# Nanobody design notebook: phage head-tail adapter protein

The target is a phage head-tail adapter protein from Bacillota.

Target sequence: MPFINANGYHNKSVAYSIWHMFCIEDIVVHTLILGDEQVFFAENFKQKIGSPIITTGNELVKNEIRDFSNTLDISALYEYCTAVKTSIDKLLSELEYSDLKRKIAPESRQNLIESGCVSTDENAVWLVDYWCGKDVKGLIKMPFSRHLIMHTDASIRIKNKFR

Starting nanobody, numbered sequentially along the chain: QVQLVESGGGSVQPGESLRLSCQASGRSVSELLMAWYRQAPGKQRELVARIYRGGDTVYGDSAWGRFTISRDNTRNTVYLQMTSLNVEDTAVYYCNGREYRRGITRRPARYWGRGTQVTVSS

The two are predicted to dock like this:
């Protein structure tokens, strides 16, 4: 199996990693910082991607991750990633320095719980306190850094697997 | 002014069905994130069902497989079809609508109905 460009074919573990990373950024930016609708739901990406879950996927283990990854429409997943990146870029262009110290409001925490995007599983439920304990600066640094690292790491793993 | 008015609540026996309606005015239900919530005595409010602008739906754990949310844009109404009701479904059911907005720091407005009581008792 040759290495395929970003438009074509993906290893199953890469699909999960991409889902996980961009889902988190969508949640953090929209549910926690802006208090608006995630791109995932606003643009029908659950249906377009064919995702059986709406969660971050932290609750999934071994073969569940493989089966999940095999279900996804990869082209639609990349469309989702592009839409999320666009929304993040817009947020960053509109933020002022004074916005960075804003704490996450109790309302935003409740919205996160009600979204169902963080599983109650022990491997996921800790994310609620972890994210909601940060200010806007902490949230932006966290998903921004993970987004870059995971995207680069996933690309390297694809190349290594097919060489 | 956006207003949400619930109807269709009542008392039923276990195993029966009810359909709740939420009539909106002032804004189209197609332009809002519409949802049903419920609050049982002594419990926190919980999501029952949500329908997104594009038609995707999400269900709370307690509603999964038994309840269906739907939207009728011509009547500007959102429905909750409840089947196989049991005693644990006894609660006040609330209609909720939230503005969709991106990339602006103004908080999206939220609208709540006054609720409709559903009581399931044998």
């Amino acid at each position: 199996m040759p290495f395929i460009n970003a438009n074509g074919y993906h290893n199953k573990s890469v699909a999960y990693s991409i889902w996980h990373m961009f889902c988190i950024e969508d949640i953090v930016v929209h549910t926690l910082i802006l208090g608006d609708e995630q791109v995932f739901f606003a643009e029908n990406f659950k249906q377009k991607i064919g995702s059986p879950i709406i969660t971050t996927g932290n609750e999934l283990v071994k073969n569940e991750i493989r089966d999940f990854s095999n279900t996804l429409d990869i082209s639609a997943l990349y469309e989702y990633c592009t839409a999320v990146k666009t929304s993040i870029d817009k947020l960053l262009s509109e933020l002022e320095y004074s916005d960075l110290k804003r704490k996450i409001a109790p309302e935003s925490r409740q919205n996160l719980i009600e979204s169902g995007c963080v599983s109650t599983d022990e491997n996921a439920v800790w994310l609620v306190d972890y994210w909601c304990g940060k200010d806007v600066k902490g949230l932006i640094k966290m998903p921004f850094s993970r987004h870059l690292i995971m995207h680069t790491d996933a690309s390297i793993r694809i190349k290594n697997k097919f060489r | 002014q956006v207003q949400l008015v619930e109807s269709g609540g009542g008392s039923v026996q276990p195993g029966e069905s009810l359909r709740l309606s939420c009539q909106a005015s002032g804004r189209s239900v197609s332009e809002l994130l519409m949802a049903w919530y419920r609050q049982a005595p002594g419990k926190q409010r919980e999501l029952v069902a949500r329908i997104y602008r594009g038609g995707d739906t999400v269900y709370g754990d307690s509603a999964w497989g038994r309840f269906t949310i739907s939207r009728d844009n011509t009547r500007n109404t959102v429905y909750l079809q409840m089947t196989s009701l049991n005693v644990e479904d006894t609660a006040v059911y609330y209609c909720n609508g939230r503005e969709y907005r991106r990339g602006i720091t103004r908080r999206p407005a939220r609208y709540w109905g006054r609720g409709t009581q559903v009581t399931v008792s044998s």

Structures and effects alike are computed, not measured: each reported effect rests on how a structure-prediction model scores the interface.

## Step 1: V58→D

The first substitution is V58→D, in CDR2. In the starting design, V58 packs against the target's F41 and I54, a mostly greasy patch. Aspartate is of similar size but carries a negative charge.

The calculation disfavors the change, and the starting design remains the running best. The variant has no reliable predicted placement, so its new contacts cannot be read. A likely reason is that a charged group is poorly suited to a spot lined by F41 and I54.

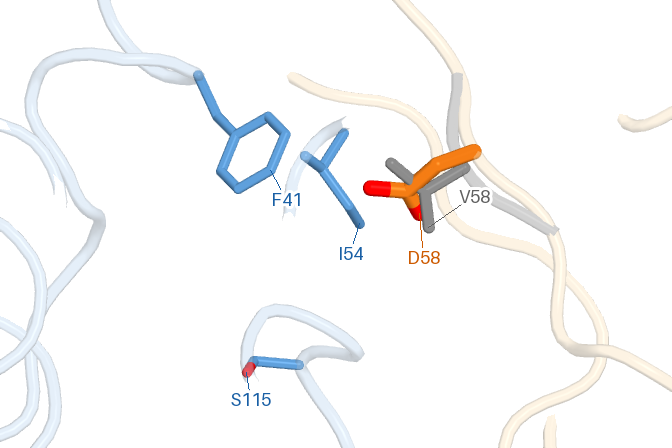
V58→D, with the old side chain in gray, the new one in orange and the target's F41, I54 and S115 in blue, the variant being laid onto the earlier design's pose. These views use one predicted model apiece and draw its polar contacts as dashes; the discussion ignores those that don't recur across predictions.

## Step 2: Y52→D

This step also falls in CDR2. Y52 lays its aromatic ring against the target's E37 and F41, and the substitution Y52→D replaces that ring with a short acid.

Predicted binding is reduced, so the design is not carried forward. The model gives no dependable position for D52. Losing the broad ring that covers F41 probably matters, since aspartate has little surface to offer in its place.

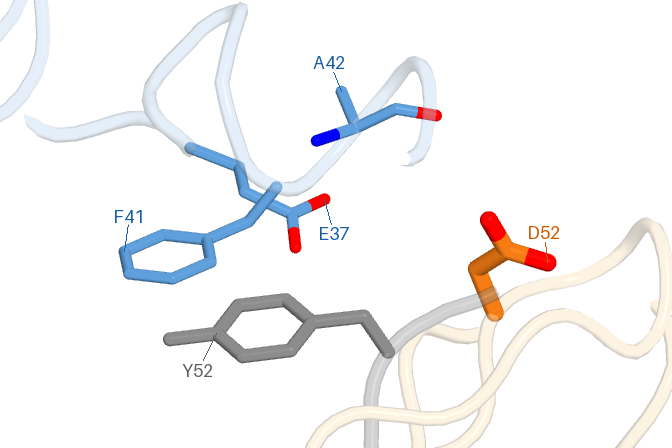
Y52→D, drawn with the target's E37, F41 and A42.

## Step 3: G103→D

G103 lies in CDR3, at the very edge of contact with the target's L34 and E94. The substitution G103→D gives this bare position a side chain, and a negatively charged one.

It is disfavored by the calculation, and the running best stays as it was. Where D103 would sit is not predicted with confidence. The plainest inference is charge: a new acid close to the target's E94 would be repelled.

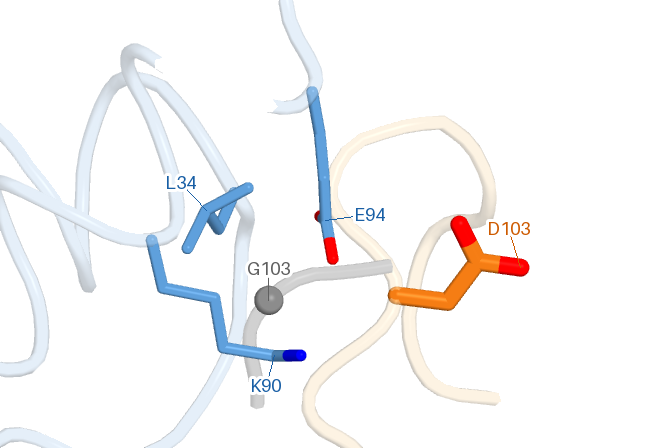
G103→D, drawn with the target's L34, K90 and E94, the variant laid onto the earlier design's pose.

## Step 4: R107→I

In CDR3, the binder's R107 forms a salt bridge with the target's E107, although the target's R102, which has the same charge, is also close. The substitution R107→I removes the charge and leaves a greasy side chain.

Predicted binding is again reduced, and R107 is kept. No trustworthy pose shows what I107 touches. Isoleucine cannot pair with an acid, so the lost salt bridge probably outweighs any relief from the nearby like charge.

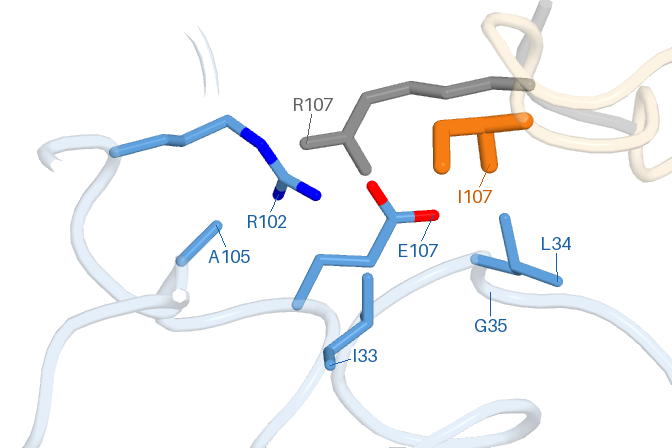
R107→I, drawn with the target's I33, L34, G35, R102, A105 and E107, the variant laid onto the earlier design's pose.

## Step 5: V58→E

Position 58 returns with a longer acid, V58→E. The residue being replaced is still the valine that packs on the target's F41 and I54.

The calculation disfavors this version too, and the running best does not change. The pose is too uncertain to assign contacts to E58. Glutamate is longer than aspartate but has the same charge, which fits the inference that charge is the problem beside these greasy residues.

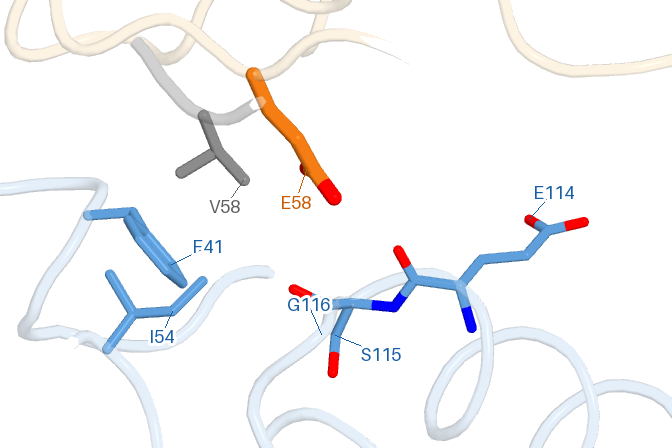
V58→E, drawn with the target's F41, I54, E114, S115 and G116.

## Step 6: Y52→E, G54→A, D56→G and P108→V

Four substitutions arrive together. Y52 packs on the target's E37 and F41. G54 makes a backbone hydrogen bond to N44. D56 lies loosely near F40, N44, F45, K46 and Q47. In CDR3, P108 packs on G35.

The combination lowers predicted binding and is set aside. With no confident placement for any of the four, the result cannot be divided among them. Y52→E does, however, remove the same aromatic ring that Y52→D removes in Step 2, which may contribute.

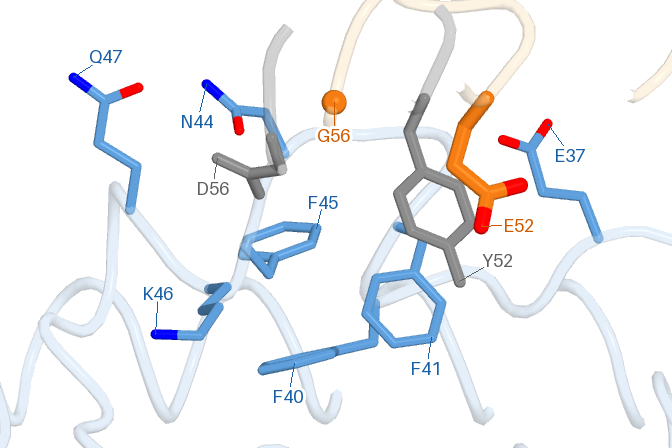
Y52→E and D56→G, drawn with the target's E37, F40, F41, N44, F45, K46 and Q47.

## Step 7: D56→N

Here D56 changes alone, to asparagine. The two side chains have nearly the same shape, but asparagine has no charge. D56 has only light contact with its surroundings on the target: F40, N44, F45, K46 and Q47.

Even this small change is disfavored, and D56 stays in the running best. N56 has no pose firm enough to interpret. The likeliest loss is the attraction between a negative side chain and the target's positively charged K46.

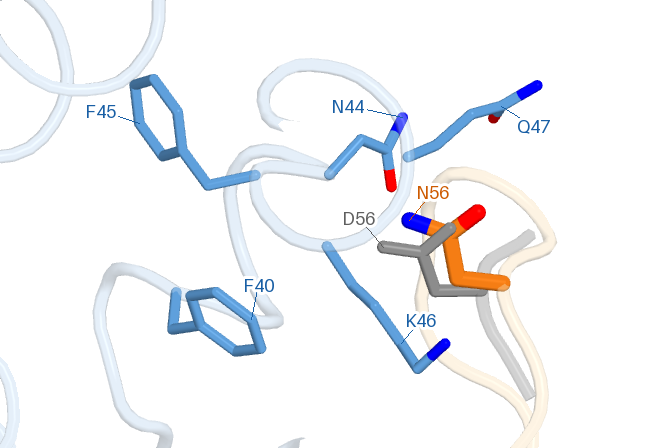
D56→N, drawn with the target's F40, N44, F45, K46 and Q47, the variant laid onto the earlier design's pose.

## Step 8: G54→V

G54 has no side chain; its backbone makes a hydrogen bond to the target's N44. The substitution G54→V keeps a backbone there but adds a branched, greasy group.

Predicted binding is reduced, and the glycine is retained. The model does not place V54 confidently, so the fate of the hydrogen bond is unknown. Added bulk may keep this part of CDR2 from sitting as close to N44.

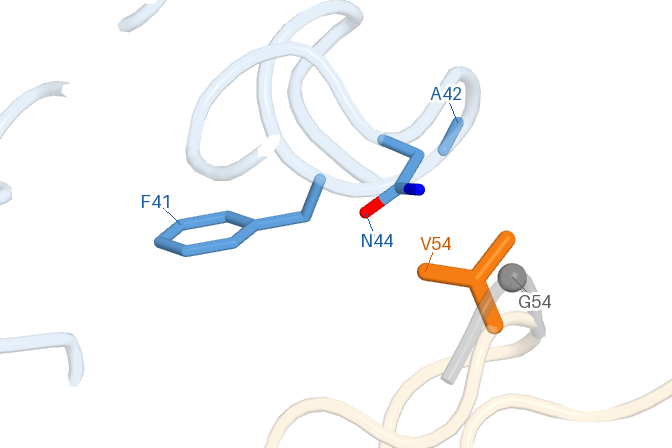
G54→V, drawn with the target's F41, A42 and N44.

## Step 9: R50→A, Y100→L, R101→L and R110→K

This set spans two loops. R50, in CDR2, lies near the target's E114 and S115 without firm contact. In CDR3, Y100 packs on E37, R101 sits loosely by D36, and R110 forms a salt bridge with E107 and a hydrogen bond to N111.

The set is disfavored as a whole, leaving the running best in place. Its contacts are not resolved, and no single substitution can be blamed. Together, though, R50→A and R101→L remove two positive charges that face acids on the target, a plausible part of the loss.

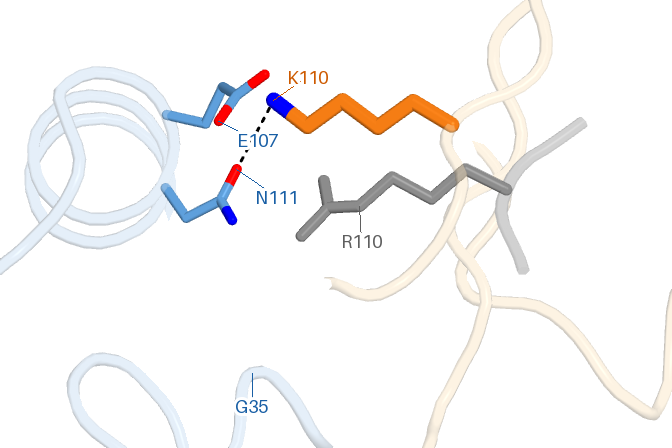
R110→K, drawn with the target's G35, E107 and N111.

## Step 10: Y52→L

Y52→L tests a greasy side chain where acids have been tried. The tyrosine it replaces packs on the target's E37 and F41.

The calculation does not favor leucine either, and Y52 remains. There is no confident pose from which to read its contacts. Leucine is neutral, so repulsion from E37 cannot explain this result; the loss of the aromatic ring is the explanation that fits all the Y52 variants so far.

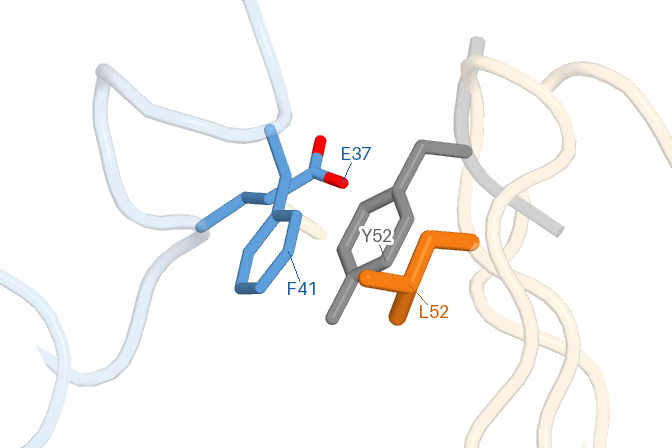
Y52→L, drawn with the target's E37 and F41.

## Step 11: R102→G

The binder's R102, in CDR3, makes a hydrogen bond to the target's H30. The substitution R102→G removes the whole side chain, and that bond with it.

Predicted binding is greatly improved, and R102→G becomes the running best. G102 now makes a backbone hydrogen bond to D36. Nearby, Y100 gains a backbone-to-backbone hydrogen bond with E37, and R101 a salt bridge with D36. V58 exchanges its packing on I54 for packing on S115. Perhaps, without the bulky arginine, the loop can settle closer to the target.

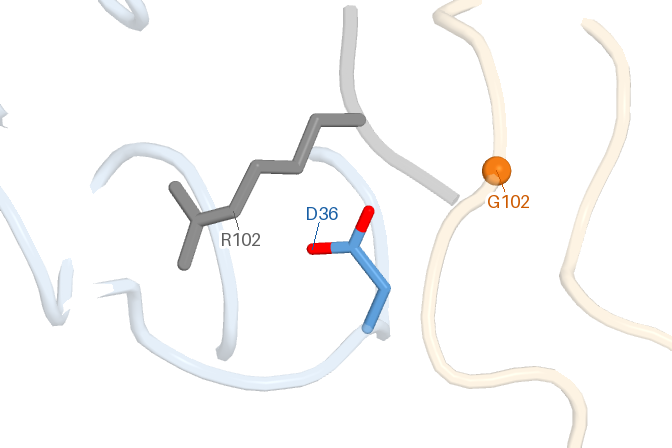
R102→G, drawn with the target's D36, the old binder laid onto the new pose.

## Step 12: G103→S

Building on R102→G, this step revisits the neighboring glycine. G103 just reaches the target's L34, and G103→S adds a small, polar, uncharged side chain.

The calculation favors it, and the serine joins the running best. S103 itself makes only slight contact with L34 and E94. Elsewhere, I104 gains packing on E94, while R50 loses its packing on E114. These modest shifts explain the gain only in part. Unlike the aspartate of Step 3, serine brings no negative charge near E94.

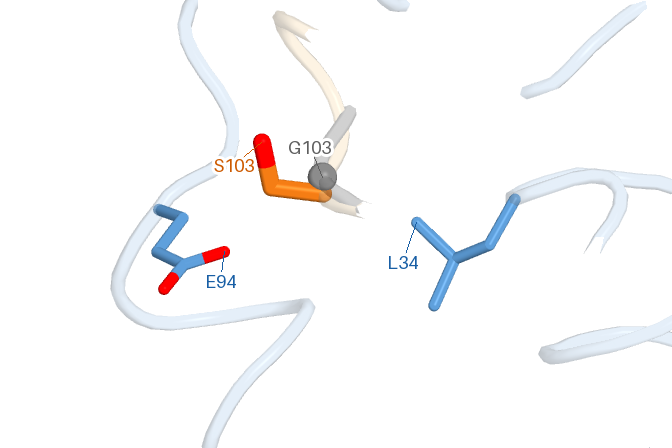
G103→S, drawn with the target's L34 and E94.

## Step 13: D56→N, R98→K, R107→G and R110→L

In the running best, D56 packs on the target's F41 and K46. The side chain of R98 bonds to the backbone of G35 and to N111. That of R107 bonds to the backbone of I33 and to S108, with the target's like-charged R102 close by. R110 packs on E107, forms a salt bridge with it and bonds to N111.

Changed together, the four reduce predicted binding, and none is kept. N56 holds on to K46 only, and K98 keeps its bond to G35 and pairs with E37. G107 just grazes L34, and L110 has no lasting contact. The lost salt bridge to E107 is a likely cost, though the set does not isolate it.

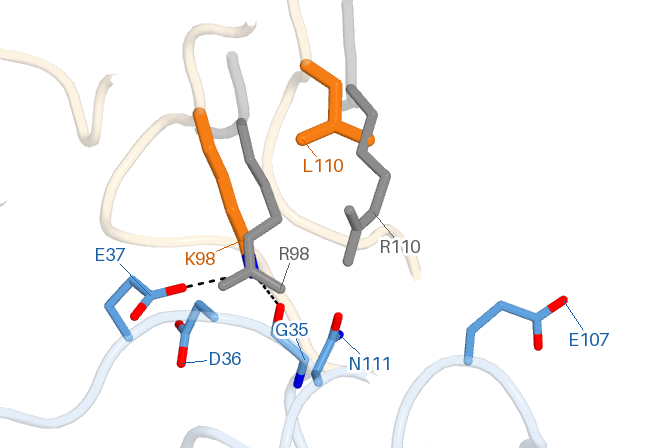
R98→K and R110→L, drawn with the target's G35, D36, E37, E107 and N111.

## Step 14: Y52→K

Y52 now packs on the target's E37 and F41, and its side chain also makes a hydrogen bond to the backbone of S115. The substitution Y52→K offers a long, positively charged side chain that could, in principle, attract E37.

The outcome is a large drop in predicted binding, so tyrosine stays. K52 has no confident placement. Even a charge opposite to that of E37 does not make up for the tyrosine, which again points to the missing ring.

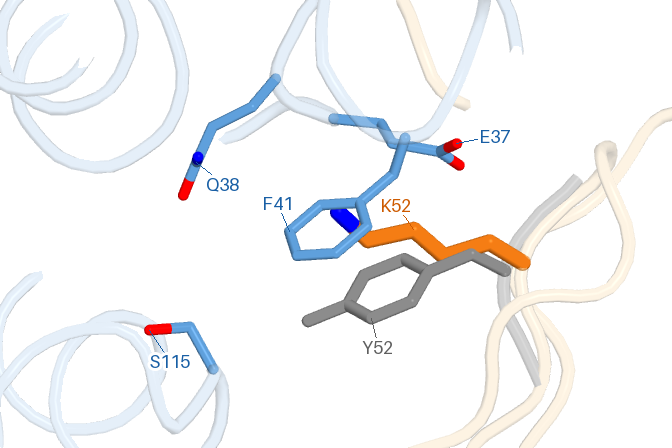
Y52→K, drawn with the target's E37, Q38, F41 and S115, the variant laid onto the earlier design's pose.

## Step 15: T105→R

T105, in CDR3, has no steady contact with the target. The substitution T105→R extends a long, positive side chain from this idle position.

Predicted binding is essentially unchanged, and the running best keeps its threonine. R105 does find partners, forming salt bridges with the target's E96 and D99, but it also comes close to the target's R102. Attraction and repulsion may roughly cancel.

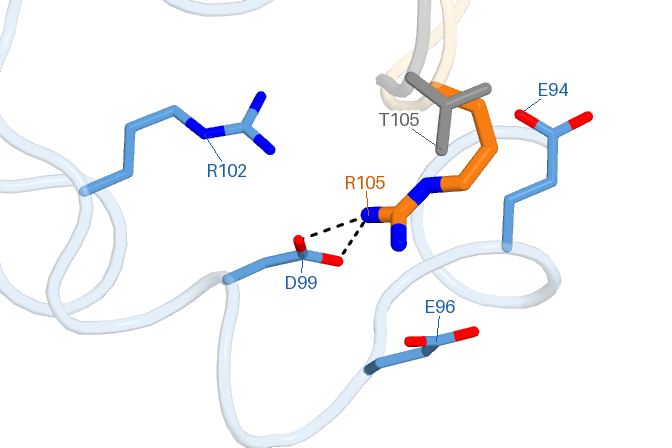
T105→R, drawn with the target's E94, E96, D99 and R102.

## Step 16: Y52→D, D56→T, Y100→I and R101→T

Y52 and D56 keep the contacts described in Steps 14 and 13. Y100 shares a backbone-to-backbone hydrogen bond with the target's E37 and packs on E37 and A42. R101 packs on H30, forms a salt bridge with D36 and bonds through its side chain to the backbone of E37.

The group is disfavored and goes no further. D52 still packs on F41 but sits near the like-charged E37. T56 keeps F41 and bonds to Q47, I100 keeps its bond and packing at E37, and T101 hardly meets D36. R50 also loses its hydrogen bond and salt bridge to E114, and R53 its backbone bond to E37. Lost charge pairing probably contributes, but the substitutions cannot be separated.

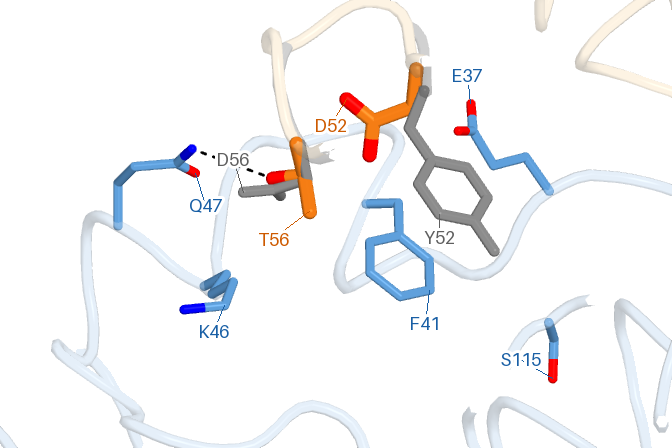
Y52→D and D56→T, drawn with the target's E37, F41, K46, Q47 and S115.

## Step 17: L33→I, R50→K, Y100→S and R101→K

L33, in CDR1, lies beside the target's E37 with little contact. The side chain of R50 bonds to the backbone of E114 and forms a salt bridge with that residue. Y100 and R101 have the contacts given in Step 16.

This combination improves predicted binding, and all four substitutions enter the running best. I33 packs on E37. K50 keeps its bond to the E114 backbone and packs there. S100 retains its backbone pairing with E37 and adds a hydrogen bond to it, while K101 is left with only slight contact with D36. V58 gains packing on G116, and R98 loses its bond to N111. Both positive charges are preserved, which may help, but the gain belongs to the set.

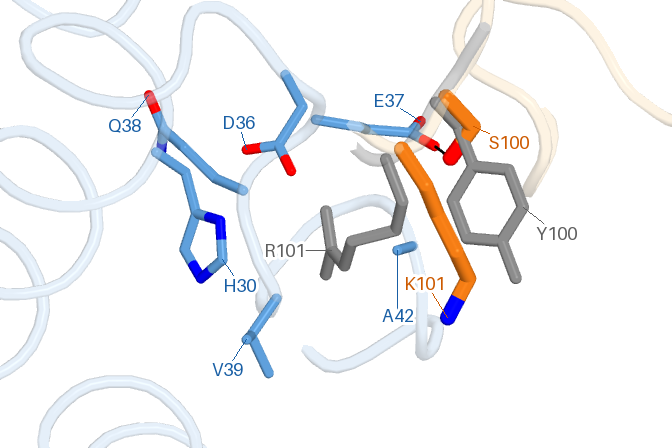
Y100→S and R101→K, drawn with the target's H30, D36, E37, Q38, V39 and A42.

## Step 18: R53→K

R53, in CDR2, meets the target's E37 in three ways: a backbone hydrogen bond, packing and a salt bridge. The substitution R53→K keeps the positive charge on a slimmer side chain.

The calculation sees no real difference, and the running best keeps R53. K53 retains the backbone hydrogen bond but loses the packing and the salt bridge. The contacts alone would suggest a loss, so they do not explain the result; the side chain's share may simply be small.

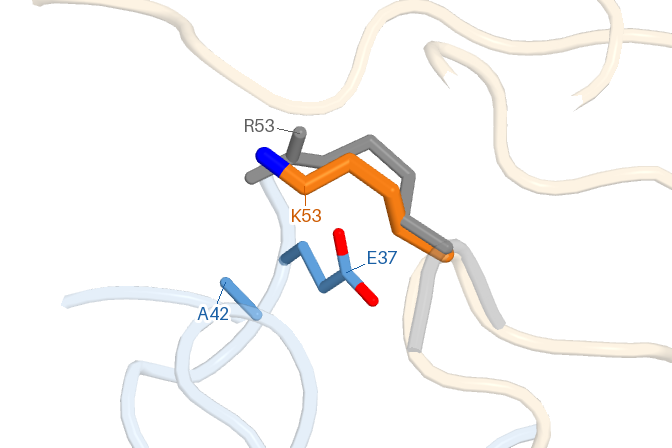
R53→K, drawn with the target's E37 and A42.

## What this target wants from a binder

The overall best is the Step 17 design, which carries L33→I, R50→K, Y100→S, R101→K, R102→G and G103→S. Its predicted binding is far better than that of the starting design.

Final sequence: QVQLVESGGGSVQPGESLRLSCQASGRSVSELIMAWYRQAPGKQRELVAKIYRGGDTVYGDSAWGRFTISRDNTRNTVYLQMTSLNVEDTAVYYCNGRESKGSITRRPARYWGRGTQVTVSS

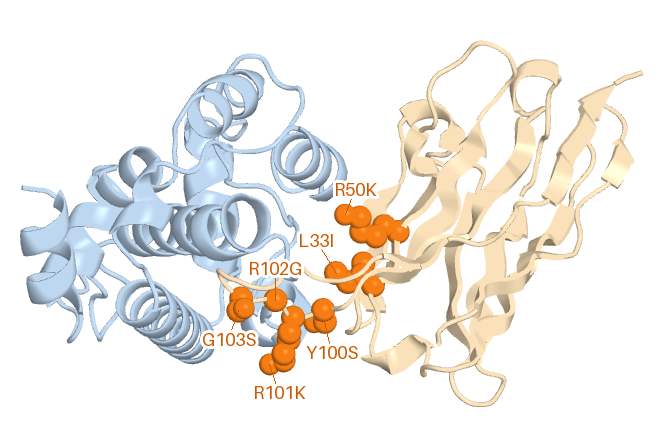
The whole final complex, with the target in pale blue, the binder in pale orange and the side chains that differ from the start as orange spheres.

In CDR2, the predictions favor an aromatic side chain at 52, where tyrosine covers the target's E37 and F41; aspartate, leucine and lysine all fare worse there when tried alone. Position 58 wants a small, greasy residue, and both acids are disfavored. Position 54 favors glycine over valine. Position 56 favors aspartate, near the target's K46, over asparagine.

In CDR3, glycine at 102 brings the largest gain, and a small, uncharged serine at 103 adds to it, whereas aspartate at 103 is disfavored in the starting design. Arginine at 107 is preferred to isoleucine. Arginine at 110 pairs with the target's E107, but its replacements appear only within losing sets, so its importance is likely rather than shown.

The same doubt covers I33, K50, S100 and K101, which succeed only as a group. Positions 53 and 105 look tolerant: lysine at 53 and arginine at 105 change little.

Much of this surface is acidic, with E37, E94, E107 and E114 all at the interface. The predictions therefore favor well-placed positive charges, and acids only where a basic partner such as K46 is near. They also favor keeping the tyrosine ring at 52 and avoiding bulk where the loops run close to the target.